The target is UPF0235 protein IPK28_11850 from Devosiaceae.

Target sequence, possibly one domain of the protein: MNLRVTPNAGVDRIDGVERRDDGTEVLRVRVRAVPDRGRANAAVAELLAALLGVPRTAIALTSGETSRLKTVRVQGDSEAIRKRLAPLDPGAGG

Starting nanobody, numbered sequentially along the chain: EVQLVESGGGVVQPGGSLRLSCVASRIIGRIEYVAWYRQTPGNQRDWLATIVSDDTINYADSVKGRFTVSRDNAKNTVYLQMNSLRPEDTALYYCRDILRGYWGQGTLVTVSS

Predicted starting complex, target first:
């Protein structure tokens, strides 16, 4: 799943899904952690694990370690995870 | 404005039980992603459990089997039932709306013989 991460924010939250010009979709995420490559990435993993109801070990950064545009892998039941993400993106309405 | 209000904290003997509540005090419609945390002085908040949109619940190993989360959608309330309490469970307990990033003010639980 693709993320756009804003570090050093005033809050840890999920802003929603954004469709980029190239047709890819990203989940917009804000974290309070500074853009130290270890701290912000750890905060994002904690937030996603809590959001999806999975262990933190199920979240792995696969690209964008030092970039605000990141890709993560979520281990688990893909259909269940998609169902848990659905309230974040109404899809049809935005 | 949105507020989360925890309640149910207090003083209890070891082996006792308490039930905490987390209520959203404004119309936010859905507190679908709710997590419980606790914090002791000098430490970061420790994650305890999360209930997600399909009522799936994941627990931290430290509380699994002793703590139970439940939800009453009609009251827009999430509960934390704490059983077999021990002195190390003494902490300030928080609920969190994960989607919106809101935290409650906390409710104090003291387990003391």
């Amino acid at each position: 799943m693709n993320l756009r991460v804003t570090p050093n924010a005033g809050v840890d939250r999920i802003d929603g899904v954004e469709r980029r010009d190239d047709g890819t979709e990203v989940l917009r995420v804000r974290v309070r952690a500074v853009p130290d490559r270890g701290r912000a990435n750890a905060a994002v993993a904690e937030l996603l694990a809590a959001l999806l109801g999975v262990p933190r070990t199920a979240i792995a950064l696969t690209s964008g370690e030092t970039s605000r545009l990141k890709t993560v892998r979520v281990q688990g039941d893909s259909e269940a995870i998609r169902k848990r993400l659905a309230p974040l993106d109404p899809g049809a309405g935005g | 404005e949105v507020q989360l209000v925890e309640s149910g904290g207090g003083v209890v003997q070891p082996g006792g039980s308490l039930r905490l509540s987390c209520v959203a005090s404004r119309i936010i419609g859905r507190i679908e992603y709710v997590a419980w945390y606790r914090q002791t002085p000098g430490n970061q908040r420790d994650w305890l459990a999360t209930i997600v949109s399909d009522d799936t619940i994941n627990y931290a190993d430290s509380v699994k089997g002793r703590f139970t989360v439940s939800r009453d959608n009609a009251k827009n309330t999430v509960y934390l039932q704490m059983n077999s309490l021990r002195p190390e469970d003494t902490a300030l307990y928080y609920c969190r709306d994960i989607l919106r990033g809101y935290w409650g003010q906390g409710t104090l639980v003291t387990v003391s013989s």

All structures and binding effects here are computed predictions, not measurements.

## Design 1: positions 98 and 101

Is swapping the binder's I to V at position 98 and G to Q at position 101 enhancing, neutral or detrimental?

Result: Strongly detrimental to predicted affinity. In CDR3, I98 rests against the target's helical A50 and L51, while G101 only grazes target V11, D12 and R13. The variant cannot be placed reliably, so contacts cannot show which swap is responsible. The starting nanobody remains the baseline.

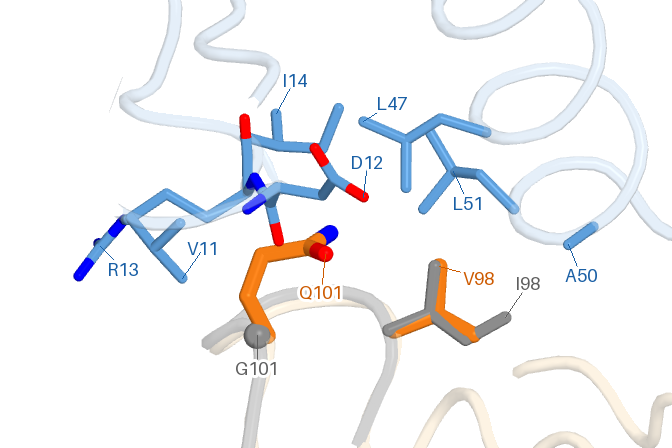
Swaps I to V at 98 and G to Q at 101, overlaid on the earlier pose near target D12, A50 and L51, with old side chains gray, new ones orange and target residues blue. Here and below, any dashes link polar atoms that lie close in one sampled model; the text follows the consensus of the predictions, so the two can differ.

## Design 2: position 96

Does R to I at position 96 strengthen or weaken binding?

Result: It is predicted to weaken it greatly. Binder R96 forms salt bridges with target D12 and E46, and with isoleucine no dependable binding mode emerges. A hydrophobic side chain probably suits these acidic neighbours poorly.

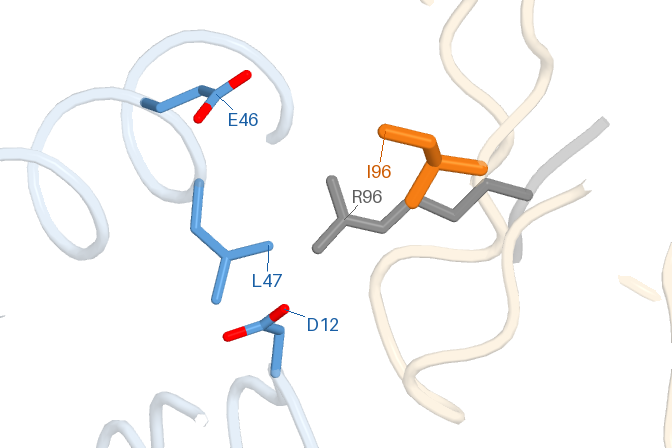
R to I at 96, near target D12, E46 and L47.

## Design 3: positions 33 and 54

Your budget covers only improved binders. Does Y to H at position 33 with D to G at position 54 qualify?

Result: It doesn't; predicted binding falls. Binder Y33 lies against target L51, R84 and P87 and hydrogen-bonds to the R84 backbone, while binder D54 pairs with R84's charge. The variant's placement is uncertain, and either swap could be costly.

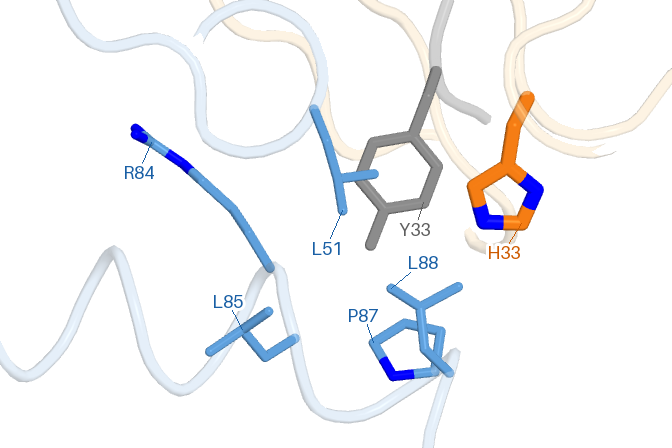
Y to H at 33, near target L51, R84 and P87.

## Design 4: positions 57, 58 and 99

Would you keep or drop I to V at position 57, N to E at position 58 and L to V at position 99?

Result: Keep them; predicted binding improves, making this the baseline. Binder E58 extends contact along a target loop, from G53 alone to V54 and P55 too. Binder V99 retains leucine's backbone hydrogen bond to target I14 and its contacts with I14 and L88. Position 57 has no lasting contact. E58 plausibly helps, but no swap is isolated.

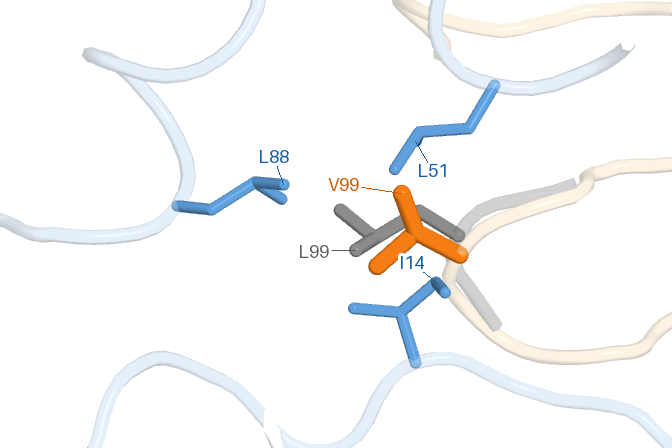
L to V at 99, near target I14, L51 and L88.

## Design 5: positions 52 and 53

Would the nanobody bind better or worse after V to I at position 52 and S to P at position 53?

Result: Better, by prediction, so both join the baseline. In CDR2, P53 settles against target P87, which serine only skims, while I52 keeps target R84 but loses L52. Elsewhere, binder W47 gains target A50 and G53, binder E58 reaches R84, and binder V99 loses L88. The benefit may come from this broader adjustment.

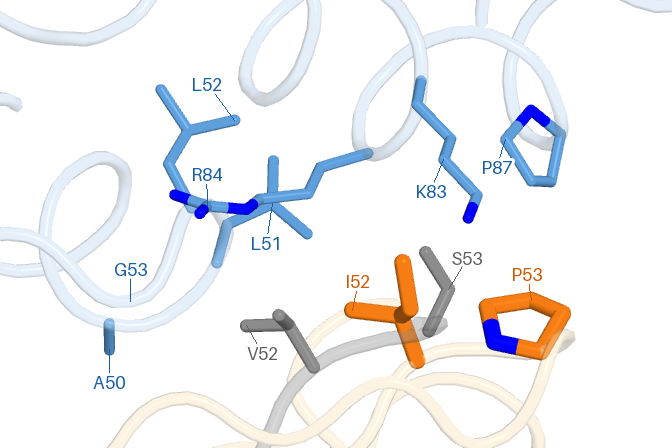
V to I at 52 and S to P at 53, near target L52, R84 and P87.

## Design 6: positions 29, 31 and 32

How would you classify G to L at position 29, I to L at position 31 and E to S at position 32?

Result: Neutral for predicted affinity, so the baseline stands. None of these CDR1 positions steadily engages the target, before or after. Binder D54 loses a salt bridge, now with target K83, and binder V99 loses a backbone hydrogen bond to target R13, without evident cost.

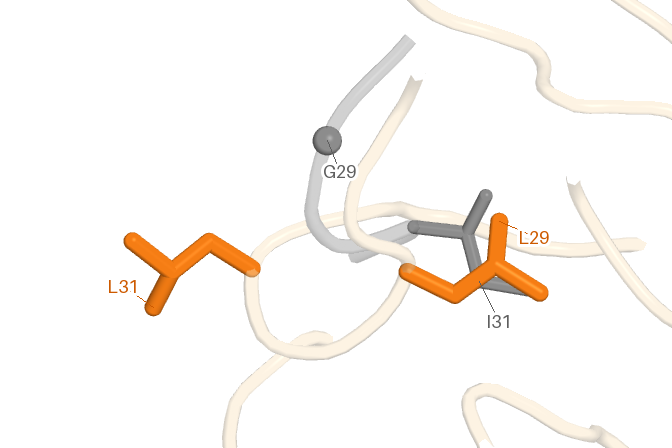
G to L at 29 and I to L at 31, with the old binder overlaid on the new pose and no target residue nearby.

## Design 7: position 55

Is D to G at position 55 expected to strengthen or weaken binding?

Result: Neither; predicted binding holds steady, and the baseline stays. Neither residue maintains a target contact. The bridge from binder D54 to target K83 again disappears, suggesting it contributes little.

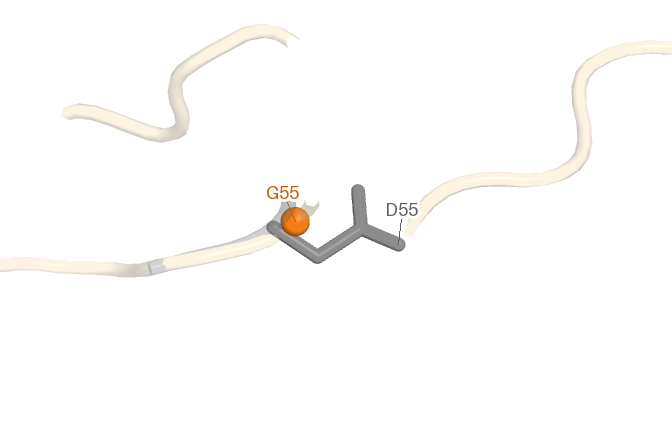
D to G at 55, with no target residue close enough to draw.

## Design 8: positions 54, 96 and 99

Do D to S at position 54, R to G at position 96 and V to I at position 99 earn a place on a tight budget?

Result: They don't; predicted binding drops sharply. The swaps remove charges that pair with target K83 and E46 and alter the side chain beside target I14. No trustworthy complex emerges. Design 2 makes the loss of binder R96 the leading suspect.

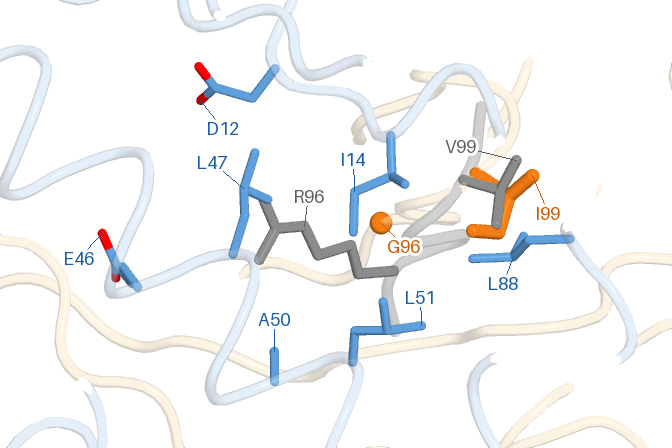
V to I at 99 and R to G at 96, near target D12, I14 and E46.

## Design 9: positions 58, 98 and 101

Keep or drop E to S at position 58, I to V at position 98 and G to I at position 101?

Result: Drop them; predicted binding suffers badly. Binder S58 offers target R84 a hydrogen bond in place of glutamate's salt bridge. The shorter V98 retains target L51 but loses A50, and I101 finds no steady partner. Lost charge pairing and looser packing may both contribute.

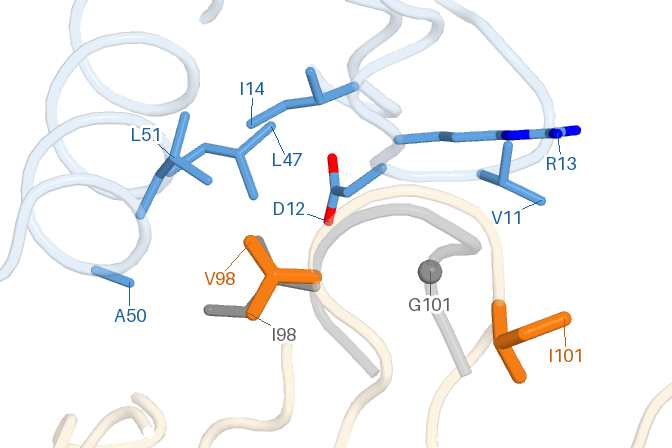
I to V at 98 and G to I at 101, near target D12, A50 and L51.

## Design 10: positions 58 and 96

Is binding better or worse after E to D at position 58 and R to K at position 96?

Result: Neither; it is expected to be similar, leaving the baseline unchanged. Binder D58 preserves the salt bridge to target R84. Binder K96 loses the bridge to target E46 and only brushes D12 and L47. Given the isoleucine and glycine variants, positive charge at 96 may matter more than that particular bridge.

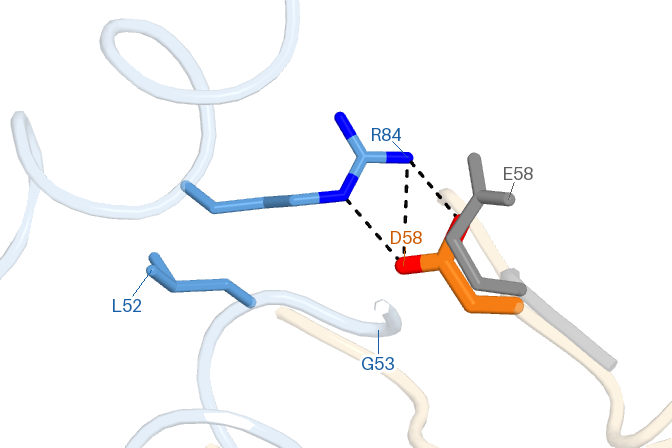
E to D at 58, near target L52, G53 and R84.

## Design 11: positions 58 and 101

Is E to S at position 58 with G to D at position 101 enhancing, neutral or detrimental?

Result: Detrimental to predicted affinity. Binder D101 gains a salt bridge with target R32 and a hydrogen bond to the D12 backbone. However, binder S58 again gives up the bridge to target R84, and V99 loses its bond to target R13. The losses apparently outweigh the gains.

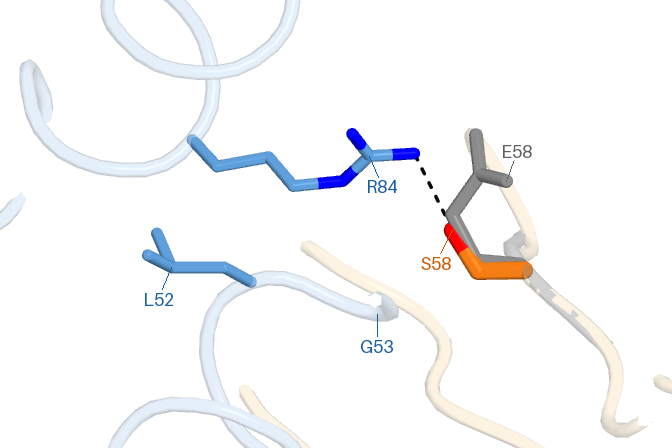
E to S at 58, near target L52, G53 and R84.

## Design 12: position 100

Does R to D at position 100 strengthen or weaken binding?

Result: It is predicted to weaken it. Binder R100 hardly meets target V11 and R13, whereas aspartate forms a salt bridge with R13. Yet neighbouring V99 loses its hydrogen bond to target R13 and its packing against I14. The new charge pair may pull CDR3 from a better fit.

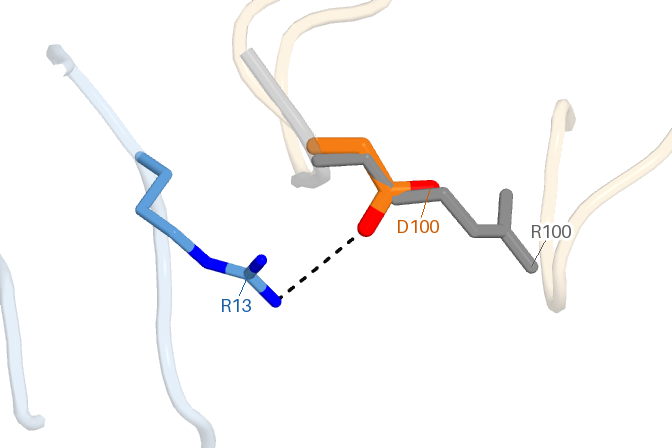
R to D at 100, beside target R13.

## Design 13: positions 33 and 50

If you can fund only improvements, does Y to N at position 33 with T to I at position 50 qualify?

Result: No; predicted binding falls steeply, and the placement becomes unreliable. Asparagine lacks the ring that Y33 lays against target L51, R84, P87 and L88. Isoleucine lacks the hydroxyl of T50, which hydrogen-bonds to the target's A50 backbone. Either loss could matter.

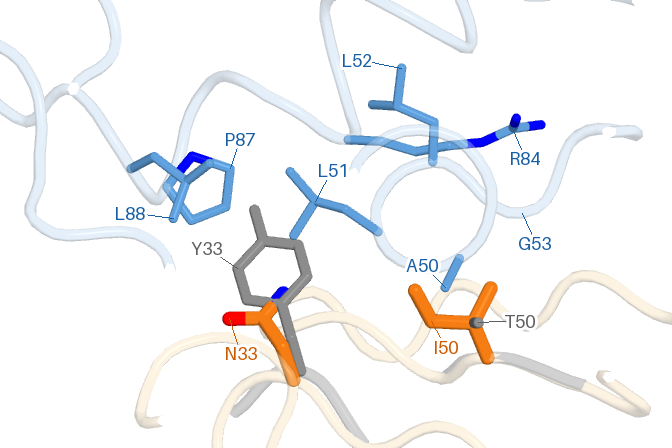
Y to N at 33 and T to I at 50, overlaid on the earlier pose near target A50, L51, R84 and P87.

## Design 14: position 29

Would you keep or drop G to L at position 29 alone?

Result: Either way; predicted binding doesn't shift, and the baseline retains glycine. Neither residue engages the target consistently. Binder V99's bond to target R13 lapses, as in design 6, and seems dispensable.

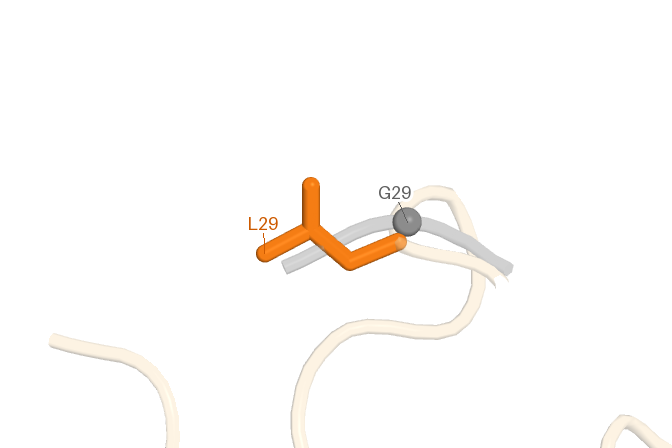
G to L at 29, with no target residue close enough to draw.

## Design 15: position 52

Would the nanobody bind better or worse after I to M at position 52?

Result: Better, as modelled, and M52 enters the baseline. Isoleucine contacts target R84, while methionine also reaches target L52. Valine touches both as well, so any advantage peculiar to methionine may lie in how its long, flexible chain fits.

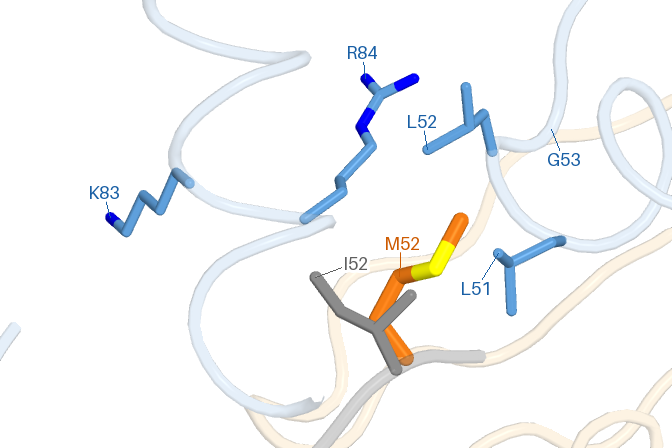
I to M at 52, near target L52 and R84.

## Design 16: positions 52 and 58

How would you classify M to I at position 52 with E to N at position 58?

Result: Strongly detrimental to predicted affinity. Binder I52 loses target L52, and neutral N58 makes a hydrogen bond to target R84 instead of a salt bridge. Undoing design 15 likely explains part of the fall, with the missing charge adding to it.

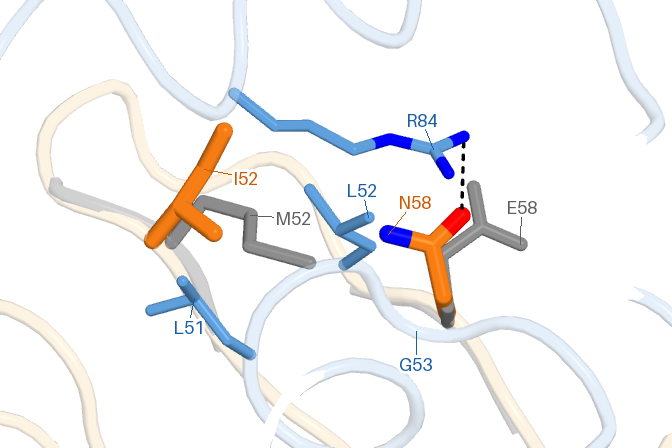
E to N at 58 and M to I at 52, near target L52, G53 and R84.

## What the predictions favor

Design 15 is the best overall, with far better predicted binding than the start. It carries M52, P53, V57, E58 and V99.

Its sequence: EVQLVESGGGVVQPGGSLRLSCVASRIIGRIEYVAWYRQTPGNQRDWLATIMPDDTVEYADSVKGRFTVSRDNAKNTVYLQMNSLRPEDTALYYCRDIVRGYWGQGTLVTVSS

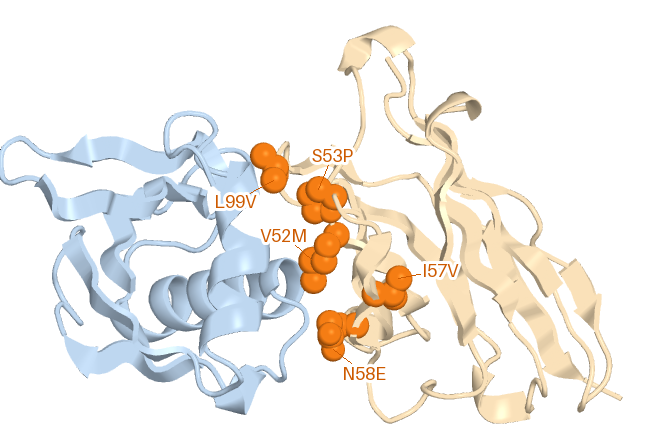
The final complex, with the target pale blue, the binder pale orange and side chains that differ from the start as orange spheres.

The predictions favor a binder that covers the target's helical surface with hydrophobic side chains: aromatic Y33 against L51, P87 and L88, I98 against A50 and L51, flexible M52 against L52 and R84, and P53 against P87. Framework W47 adds contact with target A50 and G53. Hydrogen bonds join binder Y33 and T50 to the target's backbone, Y37 to target E46, and the V99 backbone to target I14.

They also favor an acidic residue at binder position 58, facing target R84, and a basic one at 96, near target D12 and E46. Avoid neutralizing either. Be wary of shrinking Y33 or I98, although that evidence comes from combined swaps. Designs with aspartate at 100 or 101 lose predicted affinity despite new salt bridges, and the swaps tried at 29, 31, 32 and 55 offer no predicted gain.